Side-chain swaps in a nanobody against an antibiotic biosynthesis monooxygenase

The target, a monooxygenase sequence from a Dehalococcoidia bacterium: MFVATNKLRTKKGRGHELEERFQRRSGVEQQEGFLGFEMWKLENTFAHEEYLIVTRWESKKAHHLWTRSEAFRSAHSGPRPDFLEGHPEFGGYDVRAASAPKRSLSV

The starting nanobody: DVQLVESGGGVVQPGGSLRLSCVASGYTFFPFVMGWYRQAPGKEREKVAHIYYDGYTEYADSAKGRFTISRDESKNTVYLQMNSLRPEDTAAYYCRAKLSYFDDPYWGQGTLVTVSS

Co-folded model of the target and the binder:
């Protein structure tokens, strides 16, 4: 399993504009090997608001194929939003350990 | 602050070789993608090669088989090895970095490559 992260910072008071941007479908959910999306907001910041955009993939290859797709280009072709502060930071993680709660058998 | 500094351009004869370097600074993570672009006089800037954070490479058709993009992770440096150079490779060559898919790309100032007999 592979995890791609993008750390984004917004100007204080403008984090809701970033959140609204991610409420719309981007087509990533349709990609082969896509496992999930989460947006994490960092607690207790002062001068900005900070988010981690997390996507989970079956493999690094699955993520890479998405980044070369038309769906990706369409979703990421616009100019950088003016509510962003500083430069975003990309991370690619190979998952080396994981656990899950015990699964319910009755669903 | 992100800075990209190219070097290694110059004048060479047809069939010659050059190695371009791009030293990056101002960030602590590998960029999502880095690459080389070129612009000949009177033409639009065009992709030459990309290298992604995971080492995957891609090339324009005009570069395949002659040019090799590589990186030195310890030096935060990307290279373009250009072999079998032709007069039509004459251009300003620019380093490009995109730190994430949510940011605008950063550009270097460019380095001149002239291939002439």

The site is a pocket between the target's strands (Asn6, Leu8, Ile53, Phe90) and helices (Phe22, His63, Trp66, Phe72, His76), bordered by a loop carrying Arg80, Leu84, His87 and Pro88. The binder's CDR3 reaches in with Tyr101 and Phe102, while CDR1 and CDR2 sit alongside. Numbering is sequential along each chain, not by an antibody scheme. All structures and binding effects here are computed predictions, not measurements.

1. As far as binding goes, Tyr53→Leu, Tyr101→Phe and Phe102→Tyr together are predicted to be very detrimental. Binder Tyr53 and Tyr101 both hydrogen-bond to target His63, and Tyr101 also bonds to target Asn6. Neither replacement has a hydroxyl, which may explain the loss, but the model cannot place this variant reliably enough to show new contacts.

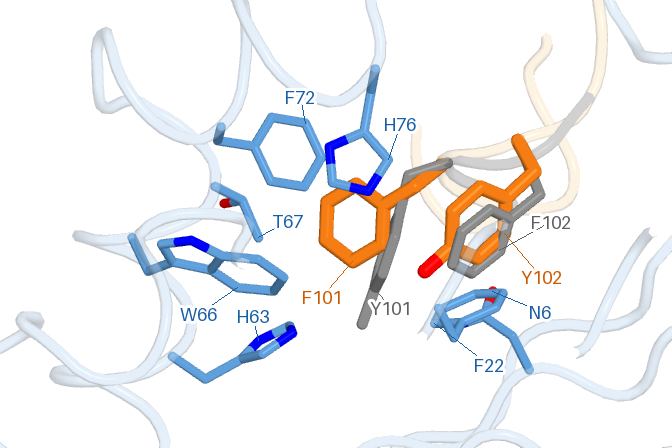
Phe102→Tyr and Tyr101→Phe overlaid on the earlier pose near target Asn6, Phe22 and His63, with old side chains gray, new ones orange and target residues blue. The close-ups each come from a single predicted structure, whose polar contacts are dashed; the description keeps to bonds found in a majority of the models.

2. When you put Tyr27→Phe, Phe30→Val, Tyr52→Ala and Leu99→Ile into the binder, predicted affinity falls sharply. Beforehand, Tyr52 rests against target His64 and Leu99 against target His87, while the CDR1 pair makes little contact. Losing the ring at 52 is a plausible cause, though the new binding mode is uncertain.

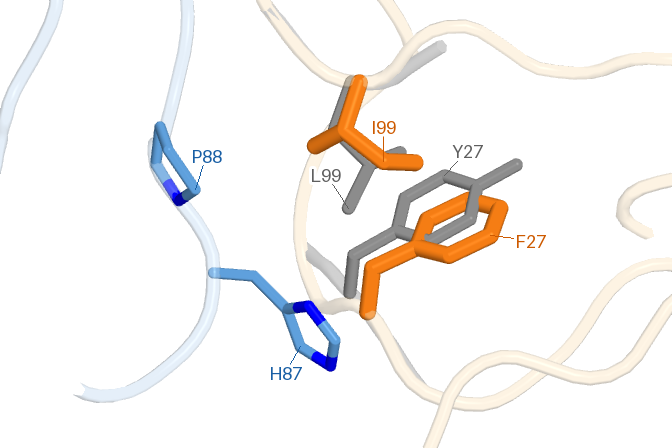
Leu99→Ile and Tyr27→Phe, with target His87 and Pro88.

3. Basically, combining Tyr56→His, Tyr101→Phe and Asp103→Gly pushes modelled binding far downward. Tyr56 normally hydrogen-bonds to target Arg68, and Asp103 pairs with target Arg80. No dependable complex emerges, but glycine cannot keep that salt bridge, and position 101 again lacks its hydroxyl.

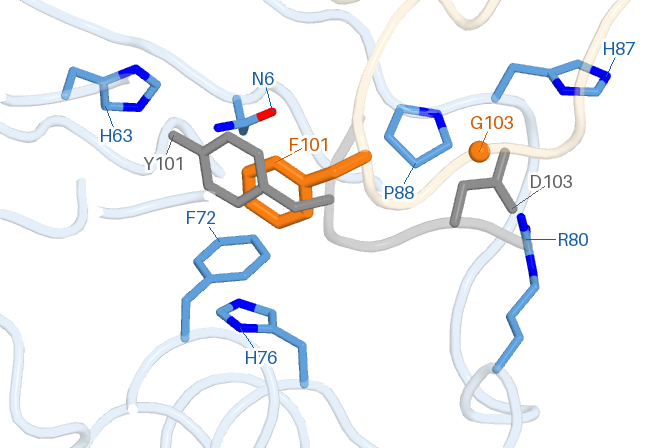
Tyr101→Phe and Asp103→Gly, with target Asn6, His63 and Arg80.

4. The set Ser100→Pro, Tyr101→Trp, Phe102→Asp and Asp103→Ser, compared with the best design so far, is predicted to reduce affinity. Phe102 lies against target Leu8 and Phe22, greasy surroundings where a carboxylate would probably be costly to bury. With the CDR3 tip rewritten and its placement unclear, no single swap can take the blame.

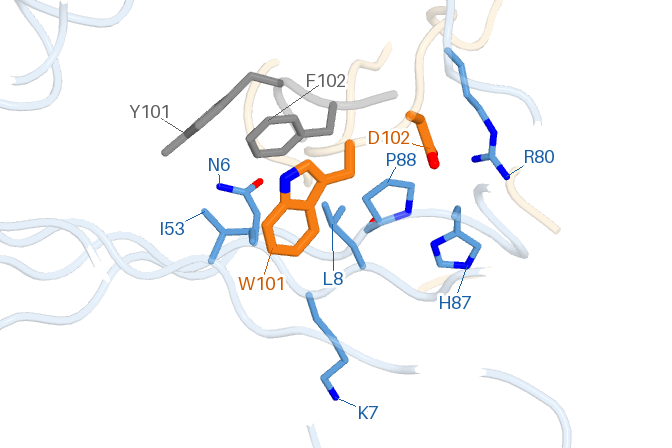
Tyr101→Trp and Phe102→Asp overlaid on the earlier pose, with target Asn6, Leu8 and Ile53.

5. Expected effect on affinity of Phe32→Val, Leu99→Phe, Tyr101→Asn and Asp103→Ile: strongly detrimental. The ring of Phe32 meets target Thr67 and Phe90, and that of Tyr101 nestles among target Trp66, Phe72 and Phe90. Smaller side chains presumably leave gaps, although there is no trustworthy structure to check.

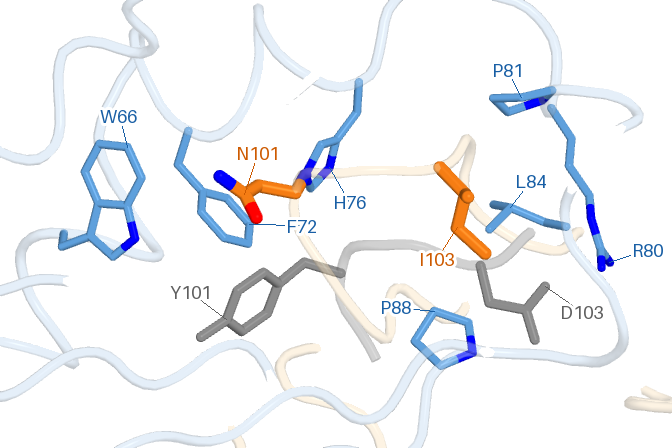
Tyr101→Asn and Asp103→Ile, with target Trp66, Phe72 and Arg80.

6. For binding the target, Tyr53→Trp, Leu99→Lys and Asp104→Thr are computed to be detrimental. Tyr53 fits against target Phe2, His63 and Phe90, where tryptophan may be too bulky. The other swaps disturb Leu99's contact with target His87 and Asp104's hydrogen bond to the target Arg80 backbone, or at least could, since the new geometry is unresolved.

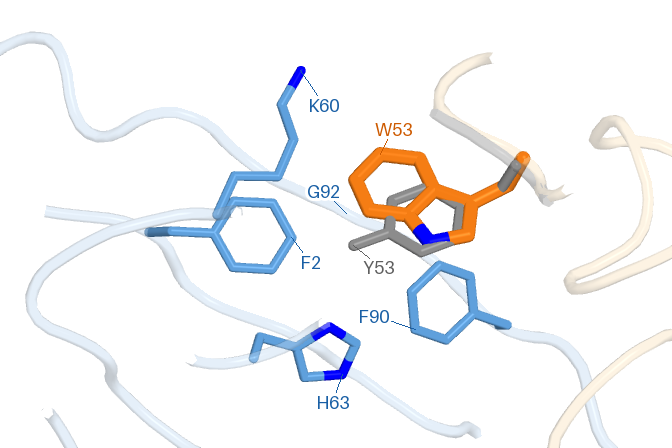
Tyr53→Trp, with target Phe2, His63 and Phe90.

7. Put Tyr52→Phe, Tyr101→Phe, Phe102→Glu and Asp103→Asn into the binder, and predicted affinity drops steeply. This variant removes the hydroxyl that bonds to target Asn6 and His63, puts charge where a ring met target Leu8 and Phe22, and neutralizes the partner of target Arg80. Any of these could be why it fails to dock convincingly.

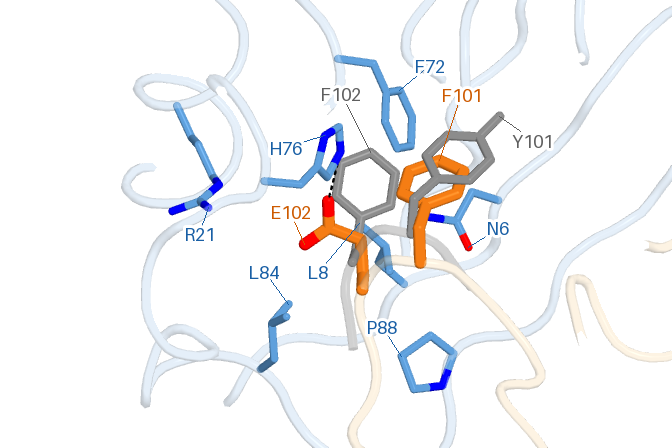
Tyr101→Phe and Phe102→Glu, with target Asn6, Leu8 and Phe72.

8. Taken together, Phe30→Ser, Phe102→Tyr, Asp103→Leu and Asp104→Pro push predicted binding upward. Leu103 gives up the salt bridge to target Arg80 and settles among target Leu8, Leu84 and Pro88. Pro104 trades a hydrogen bond for a seat against target Pro79 and Arg80. Tyr102 keeps target Phe22 and exchanges target Leu8 for Ile53, while position 30 still only grazes the target. Better nonpolar packing seems to outweigh the lost polar contacts. All four swaps carry forward.

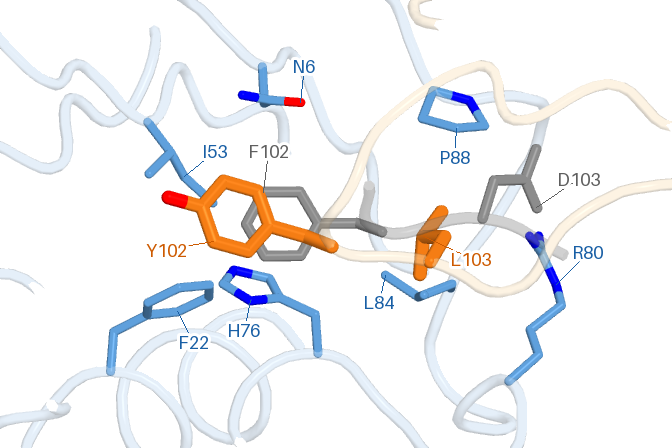
Phe102→Tyr and Asp103→Leu, with target Phe22, Ile53, Leu84 and Pro88.

9. Against that new best design, Gly26→Asp, Thr28→Ile and Lys98→Leu are predicted to enhance affinity. Asp26 hydrogen-bonds to target His87, which glycine hardly reached. Neither Ile28 nor Leu98 holds a steady contact, so their contribution is unexplained. Elsewhere, binder Ser30 bonds to the target Phe90 backbone, and Tyr52 shifts from target His64 to Arg68. The added hydrogen bonds may account for the gain, and all three swaps are kept.

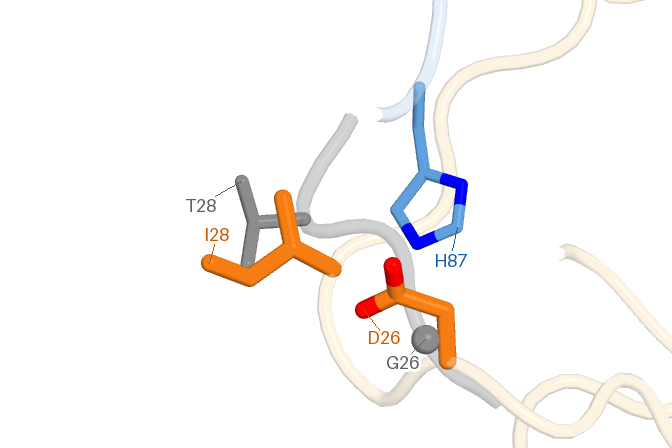
Gly26→Asp and Thr28→Ile, with target His87.

10. Predicted effect of Tyr53→Ser, Leu99→Pro, Ser100→Tyr and Tyr101→Trp on affinity: severely detrimental. In the best design so far, Ser100 and Tyr101 both hydrogen-bond to target Asn6. Enlarging both probably crowds the pocket, and proline may distort the loop, but the model settles on no clear arrangement.

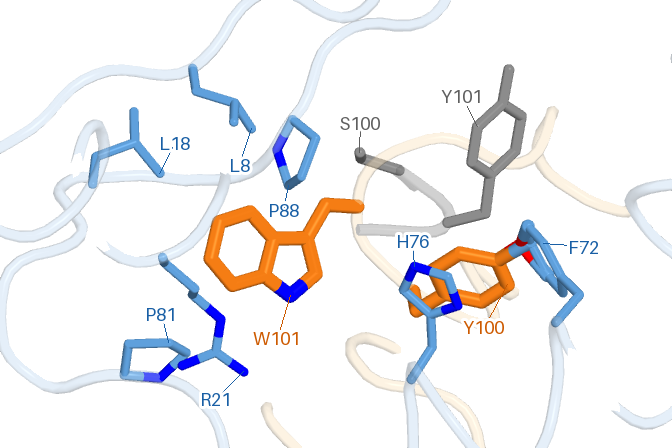
Tyr101→Trp and Ser100→Tyr, with target Leu8, Phe72 and His76.

11. Where binding is concerned, Asp26→Gly, Tyr53→Ser, Ser100→Gly and Tyr101→Trp are expected to do major harm. The glycines delete side chains that bond to target His87 and Asn6, and Ser53 lacks the ring that covered target Phe90. The pose is unreliable, so whether Trp101 fits beside a smaller neighbor stays open.

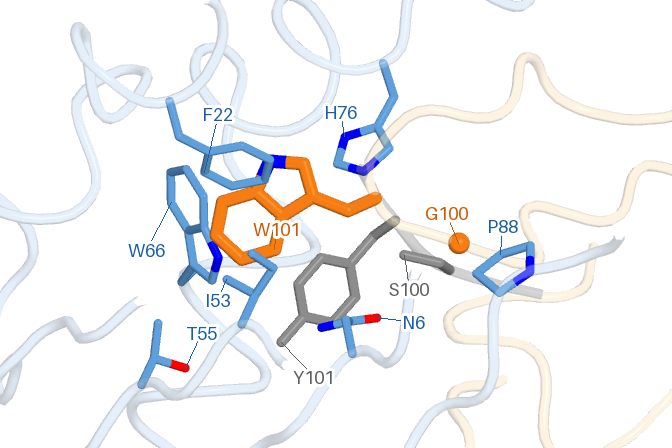
Tyr101→Trp and Ser100→Gly, with target Asn6, Trp66 and Pro88.

12. When you introduce Ser30→Gly, Tyr53→Asn and Pro104→Met, computed affinity falls a long way. Ser30 was bonded to the backbone of target Phe90, Tyr53 leaned on that same residue, and Pro104 lay against target Arg80. Glycine and methionine may also loosen their loops. Even with Tyr101 intact, no convincing complex forms in the model.

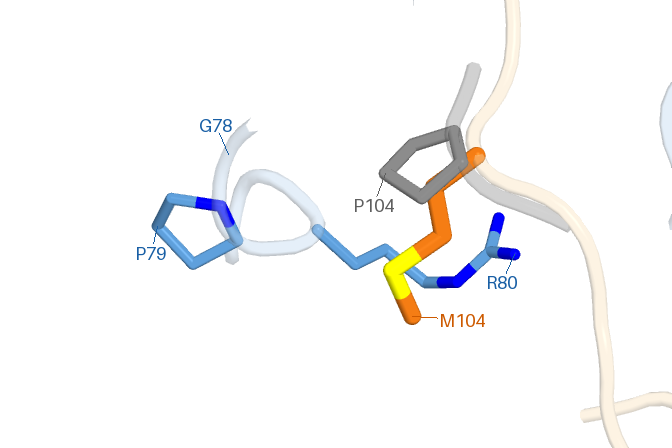
Pro104→Met overlaid on the earlier pose, with target Gly78, Pro79 and Arg80.

13. Basically, Phe32→Leu, Leu103→Trp and Pro104→Glu drive predicted binding sharply downward. Leu32 loses target His63 and Thr67 while gaining Phe72. Trp103 retains target Leu8 and Leu84 but leaves Pro88, and Glu104 moves from target Arg80 to Gly78 and Pro79. The side chains of binder Ser100 and Tyr101 also stop bonding to target Asn6, suggesting that changes at the rim can unseat the loop's tip.

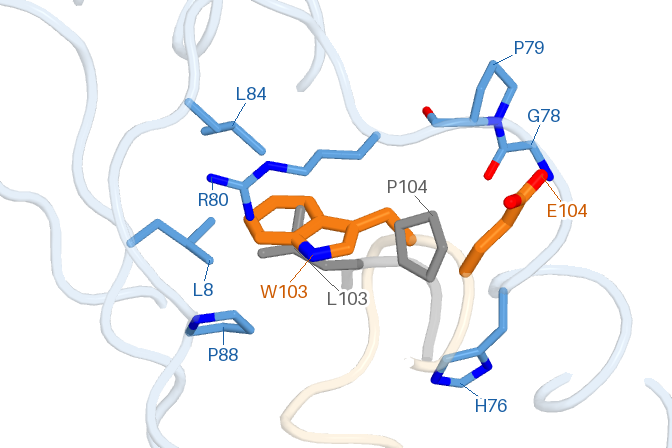
Leu103→Trp and Pro104→Glu, with target Leu8, Gly78, Pro79 and Leu84.

14. Relative to the best design so far, Ser30→Asn, Phe32→Leu, Tyr52→Glu and Tyr102→Phe are predicted to reduce affinity greatly. Glu52 forms a salt bridge with target Arg68, and Phe102 keeps the tyrosine's neighbors. However, Asn30 drops the bond to the target Phe90 backbone, and Leu32 again loses target His63 and Thr67. The new charge pair apparently cannot compensate.

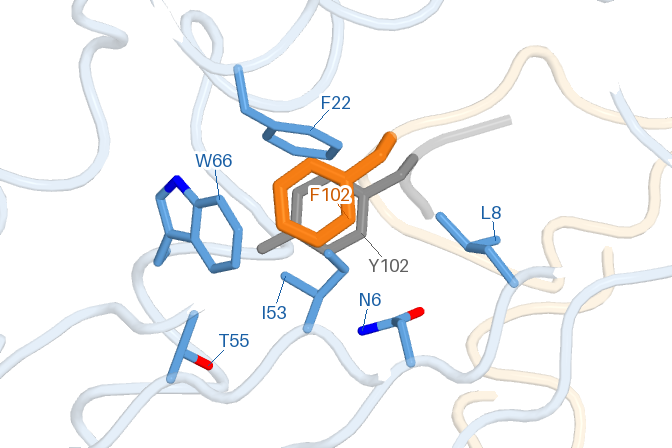
Tyr102→Phe, with target Asn6, Phe22 and Ile53.

15. Modelled effect on affinity of Leu98→Ile, Ser100→Lys and Tyr101→Gly: highly detrimental. Glycine removes the whole ring from the target's aromatic pocket, and lysine is probably too long for serine's spot by target Asn6 and Pro88. That reading rests on the old contacts, since the new ones cannot be assigned.

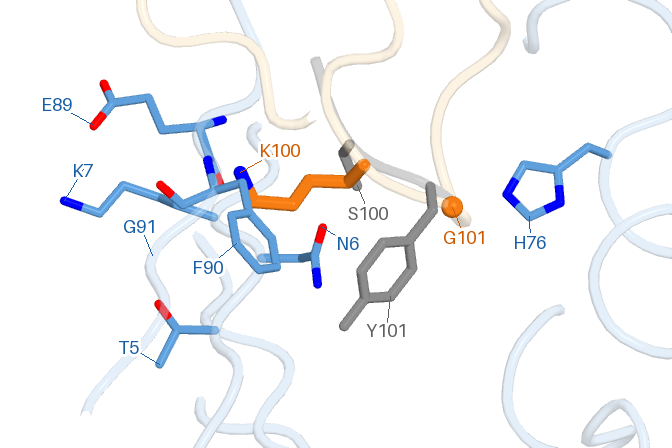
Tyr101→Gly and Ser100→Lys overlaid on the earlier pose, with target Asn6, His76 and Phe90.

16. As far as predicted binding goes, Tyr52→Lys, Glu58→Tyr and Tyr101→Ser are very damaging. Target Arg68 had a hydrogen bond from Tyr52 and a salt bridge from Glu58, and would now face a like charge. Serine probably underfills the pocket too, though the variant's placement is doubtful.

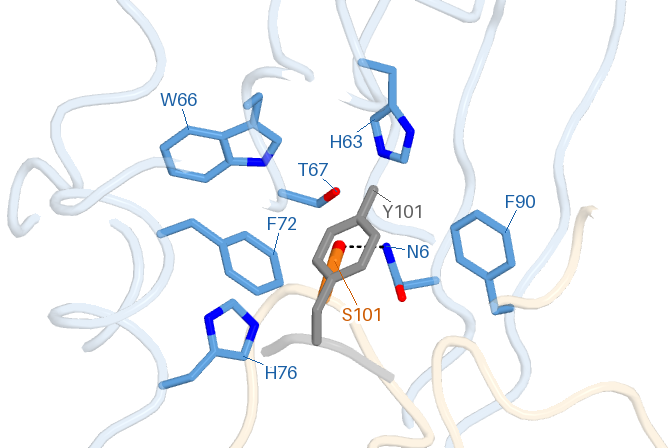
Tyr101→Ser, with target Asn6, His63, Trp66 and Phe72.

17. With Phe29→Arg, Val33→Ile, Tyr52→Phe and Tyr53→Phe in the binder, predicted affinity rises. Phe52 gives up the hydrogen bond to target Arg68 and rests on target His64. Phe53 keeps target Phe90 and picks up target Phe2, a nonpolar patch that should suit a plain ring. Arg29 and Ile33 only brush the target, while binder Phe32 gains target Phe72. Improved aromatic packing is a reasonable guess, though no swap is isolated. All four are kept.

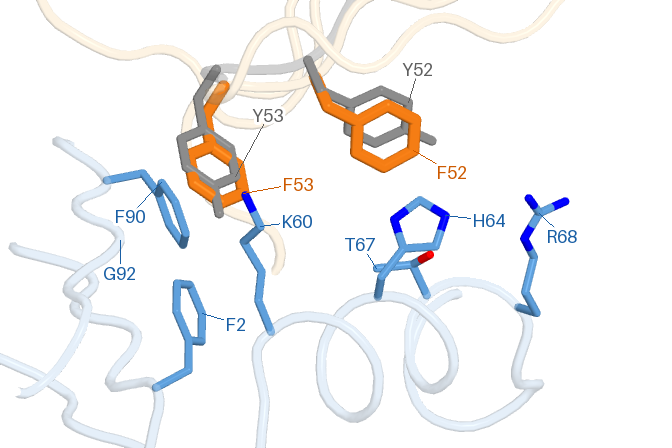
Tyr53→Phe and Tyr52→Phe, with target Phe2, His64, Arg68 and Phe90.

18. In short, Phe32→Tyr, Phe53→Arg and Tyr106→Gln send computed binding far downward. The first two add polarity around target Phe90, and the last replaces a tyrosine that both leans on and hydrogen-bonds to target Arg80. Each is a suspect, and no credible pose is available to separate them.

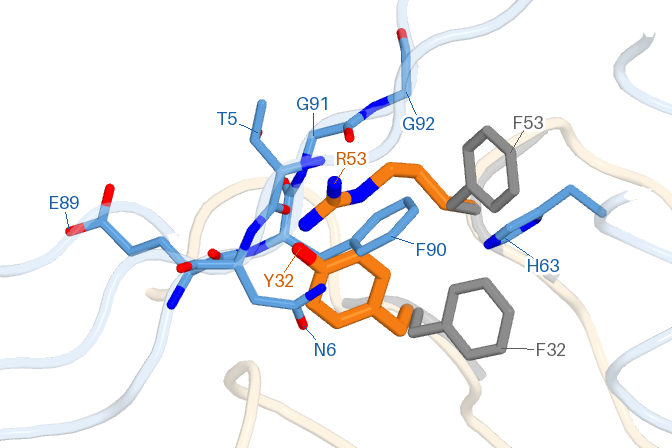
Phe32→Tyr and Phe53→Arg overlaid on the earlier pose, with target His63 and Phe90.

19. Compared with the best design so far, Ser30→Glu, Tyr101→Ser, Tyr102→Phe and Leu103→Tyr are predicted to cut affinity heavily. Ser101 still bonds to target Asn6 but loses target His63, Phe72 and Phe90. Glu30 stays peripheral, Phe102 adds target Thr55 and Trp66, and Tyr103 bonds to the target Gly86 backbone. Meanwhile, binder Pro104 and Tyr106 lose their hydrogen bonds to target Arg80. The new contacts seem a poor trade for those lost.

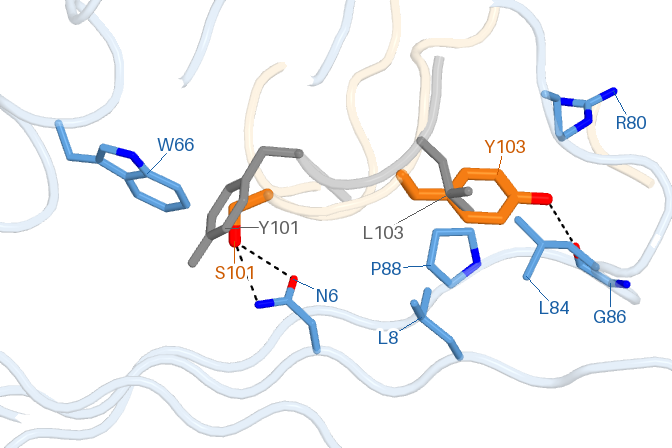
Tyr101→Ser and Leu103→Tyr, with target Asn6, Trp66, Leu84 and Gly86.

The best design overall is variant 17, which includes the swaps from variants 8 and 9 and is predicted to bind far better than the start: DVQLVESGGGVVQPGGSLRLSCVASDYIRSPFIMGWYRQAPGKEREKVAHIFFDGYTEYADSAKGRFTISRDESKNTVYLQMNSLRPEDTAAYYCRALLSYYLPPYWGQGTLVTVSS

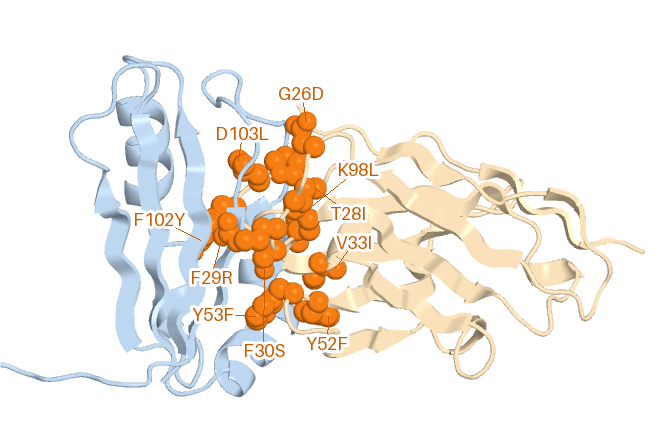
The final complex, with the target pale blue, the binder pale orange and side chains that differ from the start as orange spheres.

So what does this target want? The predictions favor tyrosine at binder position 101, with its ring among target Trp66, Phe72 and Phe90 and its hydroxyl bonded to target Asn6 and His63. Every variant replacing it fares worse, although always alongside other swaps. Around it, they favor a small serine at 100, an aromatic at 102 against target Phe22 and Ile53, leucine at 103 for the target's Leu8, Leu84 and Pro88 patch, and Pro104 and Tyr106 beside target Arg80.

Outside CDR3, the favored binder has phenylalanines at 32 and 53 around target Phe90 and another at 52 on target His64. Its acidic groups sit at the edges, with Asp26 by target His87, Asp54 by target Lys60 and Glu58 by target Arg68.

The predictions argue against shrinking the rings at 32, 53 or 101, putting charge at 53 or 102, and adding bulk at 100, 101 or 103. Treat these as lessons about combinations, since Phe102→Tyr and Tyr52→Phe each appear in both winning and losing variants.